Researcher: The target is an ATPase involved in DNA repair, possibly a single domain: MKRLALALILASSSTTVLADQTLCLEKKYDSYVDASLNWYEDLVGITTQLNPELTDVGQWFLKGRTNHFKLNREAVHYYLSNDPSKVATEQPVEAWLKLEQKEIKVLASRSDKLGQLAKRTFEDRQSKPHNQNYELRTAFAELLSHPKKIDSALNKYNQSVTKLEEQRCN
The starting binder is a nanobody, with both chains numbered sequentially: EVQLLESGGGEVQPGGSLRLSCAASGFTFSFYSMHWYRQAPGKQREWVSTIDDDGDTLYAESVKGRFTISRDNAKNTLYLQMSSLRAEDTAVYYCARGDGFGGFRMVWGQGTLVTVKP

In silico complex, binder last:
Amino acid sequence: MKRLALALILASSSTTVLADQTLCLEKKYDSYVDASLNWYEDLVGITTQLNPELTDVGQWFLKGRTNHFKLNREAVHYYLSNDPSKVATEQPVEAWLKLEQKEIKVLASRSDKLGQLAKRTFEDRQSKPHNQNYELRTAFAELLSHPKKIDSALNKYNQSVTKLEEQRCN
Amino acid sequence: EVQLLESGGGEVQPGGSLRLSCAASGFTFSFYSMHWYRQAPGKQREWVSTIDDDGDTLYAESVKGRFTISRDNAKNTLYLQMSSLRAEDTAVYYCARGDGFGGFRMVWGQGTLVTVKP
């Protein structure tokens, strides 16, 4: 009875510590995804306000970014529980996971939510870019030459990432 | 600490060529978009070229066909091959790191001067 009780306590304690660490890492990555999507919404919003002819390509770009970050969030959650070595949690949060097209194709064979998100992103990356993608990307890069127009959005993003990077999940 | 160190600037005659390098350290280079910007005296900093983490390239219209951006992920180095140089290309050239998803959270180098003589 005492040996069995000690084993249950130790196993329970170890399981709780690992679950708490995984939940902390998941929340940290979710905060990064939220900050990133808010940033891209602001970037596209400001860019298309200044260049209304880019509104359609801007929405196409946002949809692609949204699909990408939804996949990465789901994949990080999955790997943290099932193959933690796939997530580089010692690195800055933006470098935790980079899915290559081959890896996305393998994930897309799954029948669950992760598979559905992977299939969507795989199809996005296989499709021809919008005809104005080059113009949109150059407009983004040129906007960053004029920091006053985007400073508020960039500062909000930087503050969010700085705050989440201060979180430790030991 | 993230560091970006540009080199290869100098004086060149019109129509000449120059190759700029940017040595990167303190981060996983292959994860990030990399950029070249330039600033002529008395002007705002202007975007020149981008290479993303997948190797796709973008160019400002003023340099398209004359400049080539490239990266060597094994050497953590960004390059800008400049050809058919003109007086209006005279500027301080800056290396910049974006973020890992075509992002725009910039870290800047200190720059290297390119002077195209008349």
Where does it sit?

Modeller: Every structure and binding outcome here is predicted, not measured. The site is mostly helical. Binder CDR1 meets target E94, A95 and K98, while CDR2 aspartates pair with target K98 and R137. The framework lies along target T138 to H146, and CDR3 reaches target W39, L144, Y157 and V161.

Researcher: How would F101P, in CDR3, change the interaction?

Modeller: It is predicted to weaken it greatly. Binder F101 only grazes target residues including Y40 and R65, yet with proline no reliable pose emerges. Proline may restrict the backbone this loop needs.

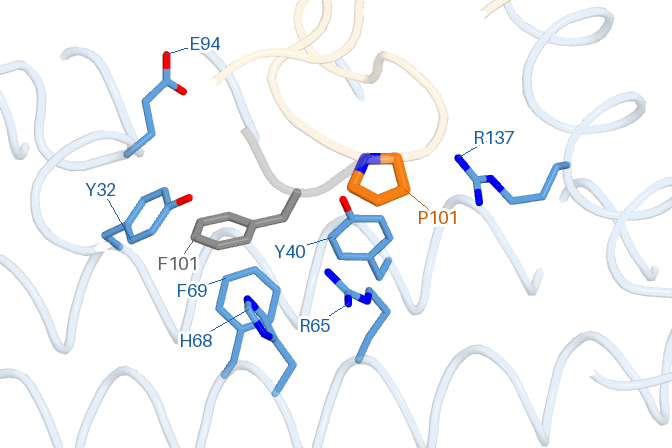
F101P near target Y40 and R65, with the old side chain gray, the new one orange and target residues blue. Here and below, any dashes link polar atoms that lie close in one sampled model; only those that persist from model to model count as bonds in the text.

Researcher: Do T57L in CDR2, with R97Q and F104I in CDR3, reduce binding?

Modeller: No, predicted binding holds, but only improvements replace the parent. Binder I104 keeps target W39 and trades L144 for Y40 and Y157. Binder L57 still skims target Y134, and Q97 loses a faint contact with target E94. Elsewhere, binder D99 gains a hydrogen bond to target Y40, while R105 leaves target V161. These changes may cancel out.

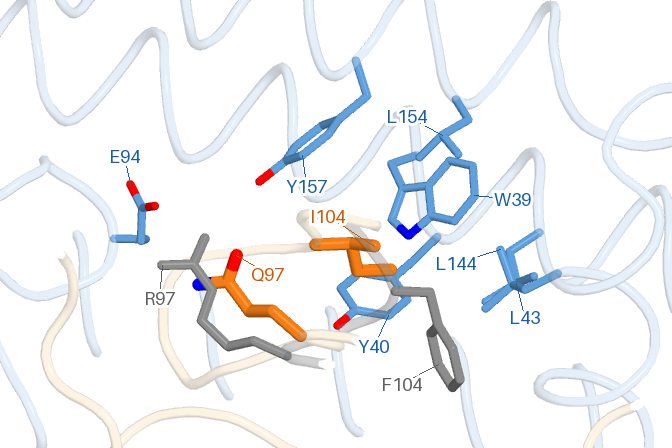
F104I and R97Q with target W39, Y40, E94 and Y157.

Researcher: Is F101N an improvement or a regression?

Modeller: A predicted improvement, and it becomes the parent. Replacing the ring's glancing contacts, asparagine hydrogen-bonds to target S36, Y40 and Y157, with backbone bonds to W39 and Y40. A small amide seems well suited to these hydroxyl groups.

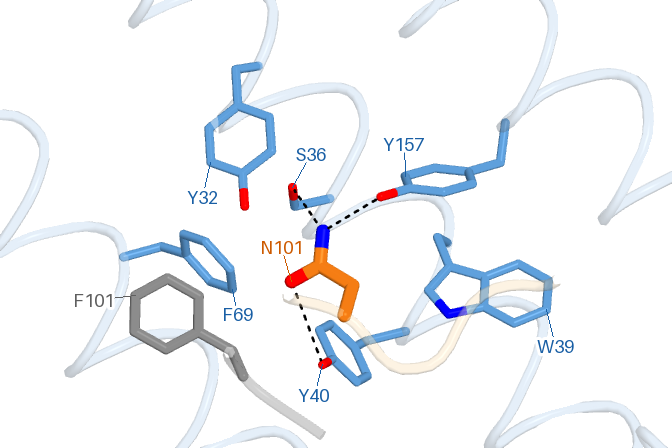
F101N among target S36, W39, Y40 and Y157.

Researcher: Can you tell me whether D53P, in CDR2, damages the interface?

Modeller: No, binding is expected to hold, and the parent stays. The salt bridge to target K98 goes, as do binder N101's bonds to target S36 and Y157. New backbone bonds from binder G102 and G103 to target Y40 may compensate.

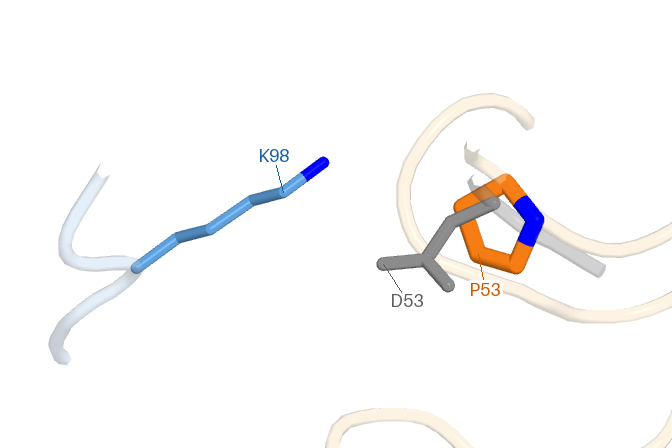
D53P beside target K98.

Researcher: What would R105V do in CDR3?

Modeller: It would sharply weaken predicted binding. Binder R105 lies against target N158 and V161 and forms a salt bridge with E165; the valine variant has no dependable pose. Valine probably lacks the reach and charge that suit this helix.

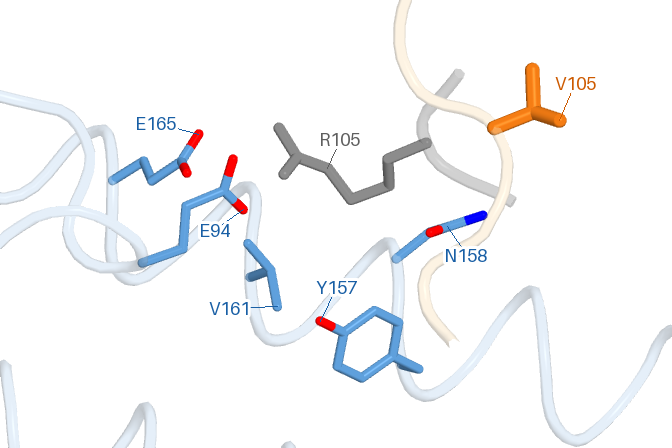
R105V near target N158, V161 and E165.

Researcher: Does F104V reduce binding?

Modeller: Yes, in the prediction. Phenylalanine rests on target L144, P147 and L154, whereas valine meets F140 in a shifted pose. The framework gains packing, but binder N101 loses its bond to target S36. Since isoleucine is tolerated alongside other mutations, valine may simply be too small.

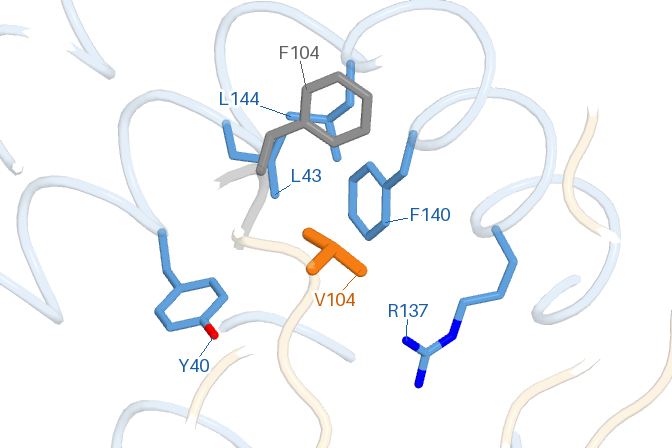
F104V with target F140 and L144.

Researcher: Is F31T in CDR1, with N101L and R105Q, a step forward or back?

Modeller: A large predicted step back, with no trustworthy pose. The mutations remove the ring lying on target A95 and K98, the amide bonding to target S36, Y40 and Y157, and the charge paired with target E165. Their separate costs cannot be assigned.

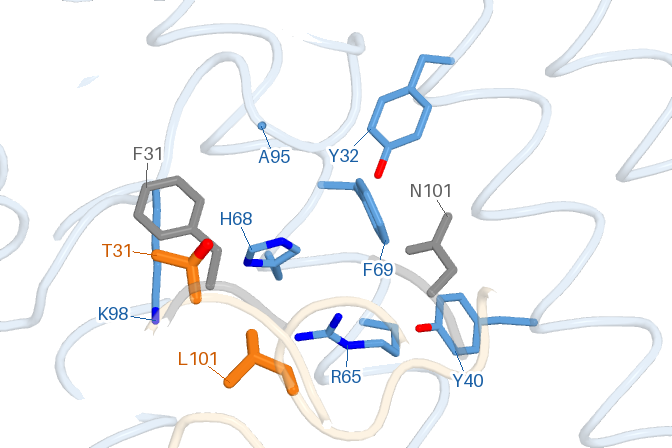
N101L and F31T with target Y40, R65, A95 and K98.

Researcher: Would R97E harm the interface?

Modeller: Yes, modelled binding suffers. Binder R97 only brushes target E94, and glutamate finds no lasting partner. The pose shifts, and binder N101 loses its bonds to target S36 and Y157. Repulsion from E94 could contribute, since neutral glutamine is tolerated in combination.

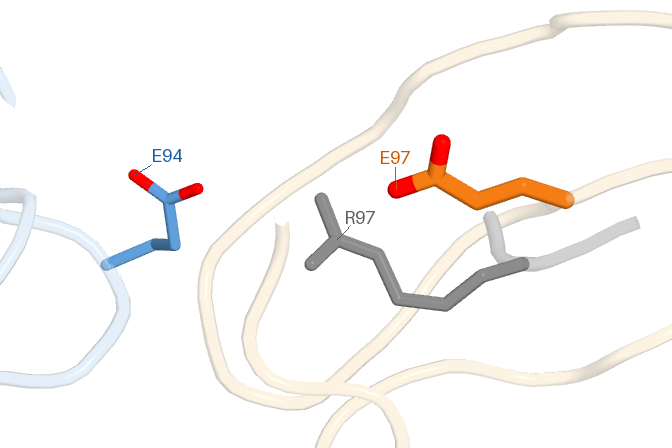
R97E beside target E94.

Researcher: How would T28L, in CDR1, affect the interaction?

Modeller: It is predicted to strengthen it, and is carried forward. Threonine has no stable contact, but leucine packs against target Q91, probably thanks to its longer nonpolar side chain. Binder D53 also gains a backbone bond to target K98.

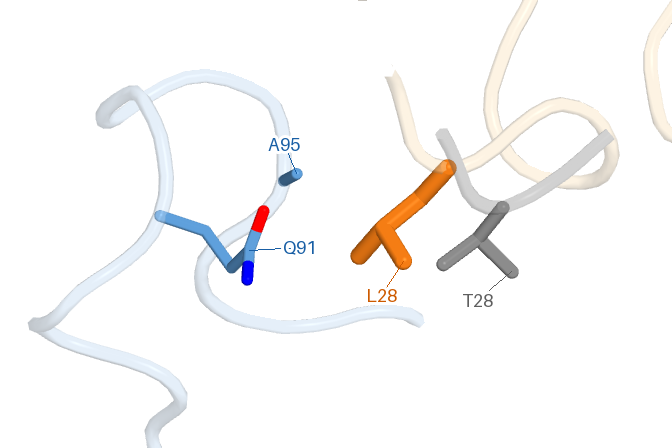
T28L with target Q91 and A95.

Researcher: Does N101D reduce binding?

Modeller: Yes, predicted binding falls steeply. Asparagine bonds to target S36 and Y157; aspartate turns instead to target Y29, H68 and N72, with a backbone bond to R65. Binder D53 and G100 lose backbone bonds to target K98 and E94. In this parent, the new partners apparently cannot replace the old.

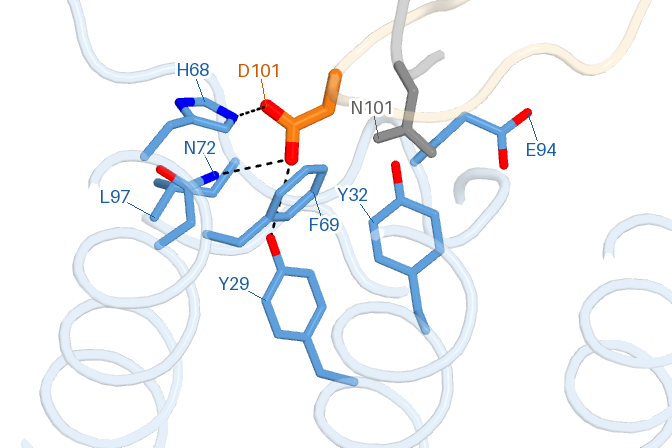
N101D among target Y29, H68 and N72.

Researcher: Is F31H better or worse than the parent?

Modeller: Better, by prediction, so it is kept. Histidine preserves the packing on target A95 and K98 and adds a hydrogen bond to A95's backbone, suggesting that a polar ring can do both jobs. Binder Y32 also gains contact with A95, although binder D53 loses its backbone bond to K98.

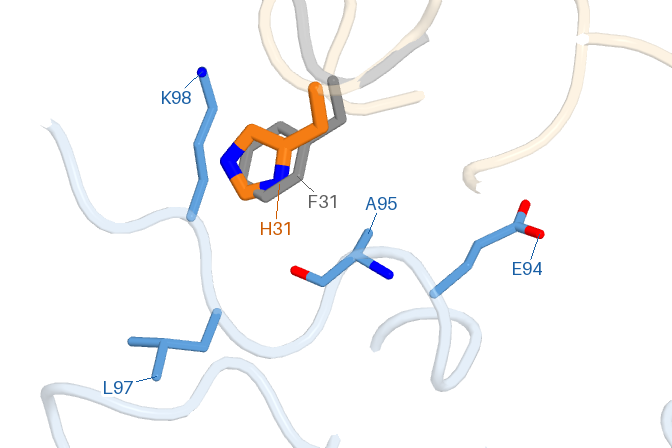
F31H beside target A95 and K98.

Researcher: Can you say whether L58I in CDR2, with N101D and G102F, damages the interface?

Modeller: No, binding is expected to benefit, and all three enter the parent. Binder G102 scarcely meets the target, whereas F102 packs against target F61, R137 and F140. Binder D101 gives up asparagine's side-chain hydrogen bonds for a salt bridge with target R65, and binder D99 bonds to target Y157. Binder I58 keeps leucine's contacts with target Y134 and R137. The new ring may help place aspartate favorably, but this step isolates no mutation.

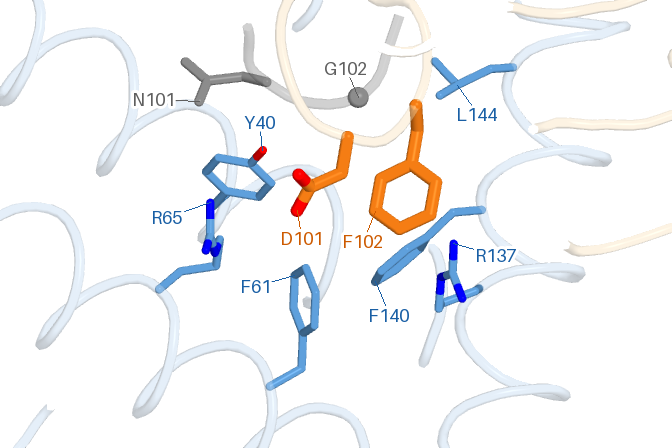
N101D and G102F with target F61, R65, R137 and F140.

Researcher: How would L28H, D56W and G100F, one in each CDR, change things?

Modeller: They would greatly weaken computed binding. Binder H28 loses target Q91, and binder H31 and Y32 lose their hold on target A95. Binder W56 swaps a slight touch of target R137 for packing on P129, while F100 loses glycine's faint contact with target Y40. Loosening CDR1 may explain part of the cost.

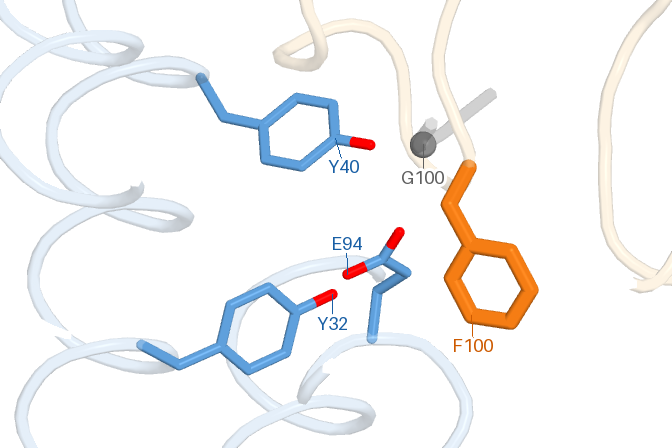
G100F near target Y32, Y40 and E94.

Researcher: Does reverting with L28T alone reduce binding?

Modeller: Yes, the predicted loss is large. Threonine only grazes target Q91, and binder F104 loses its packing on target Y40. Leucine's effect may therefore extend beyond its own contact to how the binder sits.

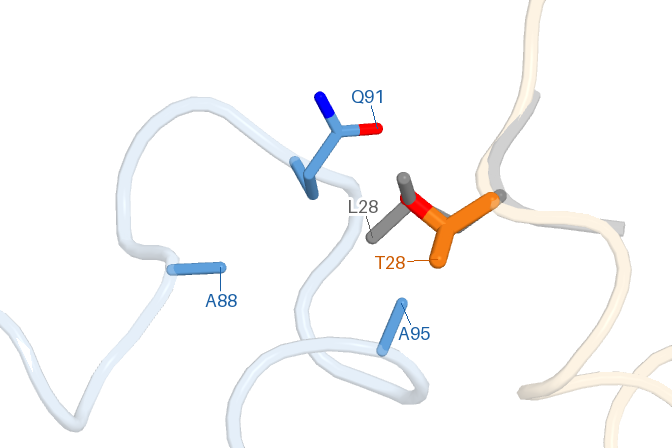
L28T with target A88, Q91 and A95.

Researcher: Are S30P, Y59R and R105K together an improvement or a regression?

Modeller: A major predicted regression. In CDR1, P30 skims target K98 as serine does. In CDR2, R59 keeps the backbone bond to target Y134 and adds contact there, though binder K64 loses it. Binder K105 gives up packing on target Y157 and V161, merely brushing N158 and T162, and binder F104 leaves target Y40. Charge alone may be insufficient at 105, though the other mutations cloud that inference.

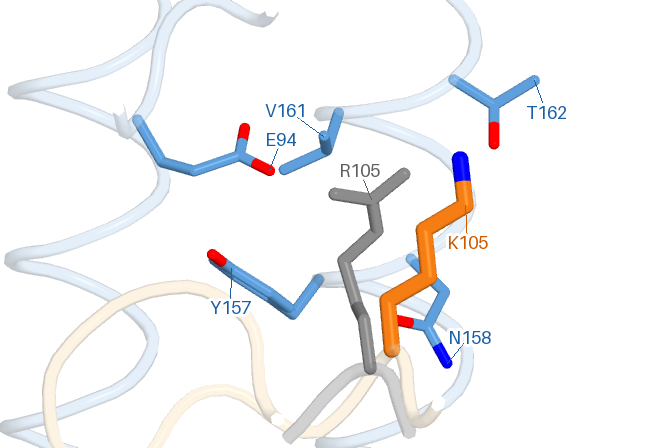
R105K near target Y157, N158, V161 and T162.

Researcher: Would L28T, D101L and F102L damage the interface?

Modeller: Yes, modelled binding suffers badly. Binder T28 again hardly reaches target Q91. Binder L101 exchanges the salt bridge with target R65 for packing on F61, and L102 keeps only target F140 of the ring's partners. L28T is costly alone, so the share of the other two is uncertain.

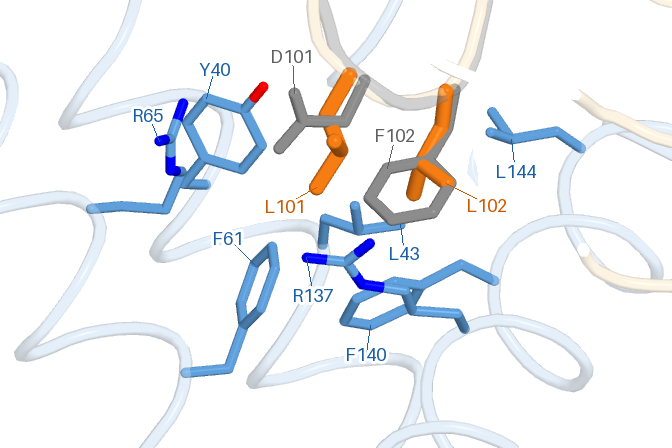
F102L and D101L with target F61, R65, R137 and F140.

Researcher: Which design comes out best overall?

Modeller: The one carrying T28L, F31H, L58I, F101D and G102F, predicted to bind far better than the start, with a confidently modelled interface: EVQLLESGGGEVQPGGSLRLSCAASGFLFSHYSMHWYRQAPGKQREWVSTIDDDGDTIYAESVKGRFTISRDNAKNTLYLQMSSLRAEDTAVYYCARGDGDFGFRMVWGQGTLVTVKP

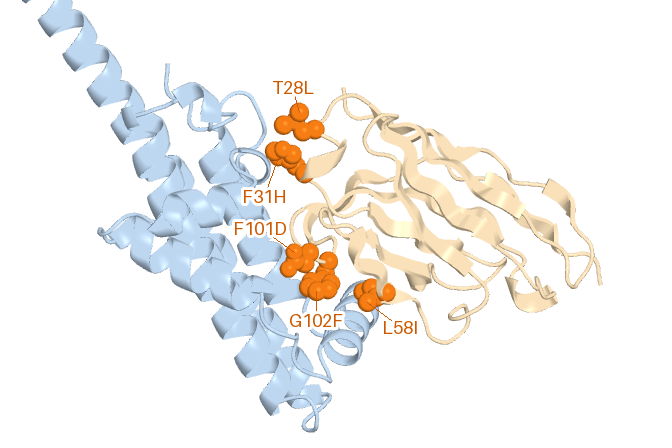
The whole final complex, with the target pale blue, the binder pale orange and side chains differing from the start as orange spheres.

Researcher: What does this target want from a binder?

Modeller: In CDR1, the predictions favor leucine at 28 against target Q91, and a hydrogen-bonding ring at 31 against target A95 and K98. In CDR3, they favor a bulky hydrophobe at 104 near target W39 and L144, and arginine at 105 along target Y157 and V161. Position 101 prefers a polar residue suited to its context: asparagine beside G102, or aspartate pairing with target R65 when accompanied by I58 and an aromatic F102.

The modelled interface also rests on binder W47 against target T138, A141 and E142, and on CDR2 aspartates pairing with target R137 and K98, although D53 is replaceable. The predictions argue against proline at 101, aspartate there on its own, glutamate at 97, and shrinking 28 to threonine or either 104 or 105 to valine.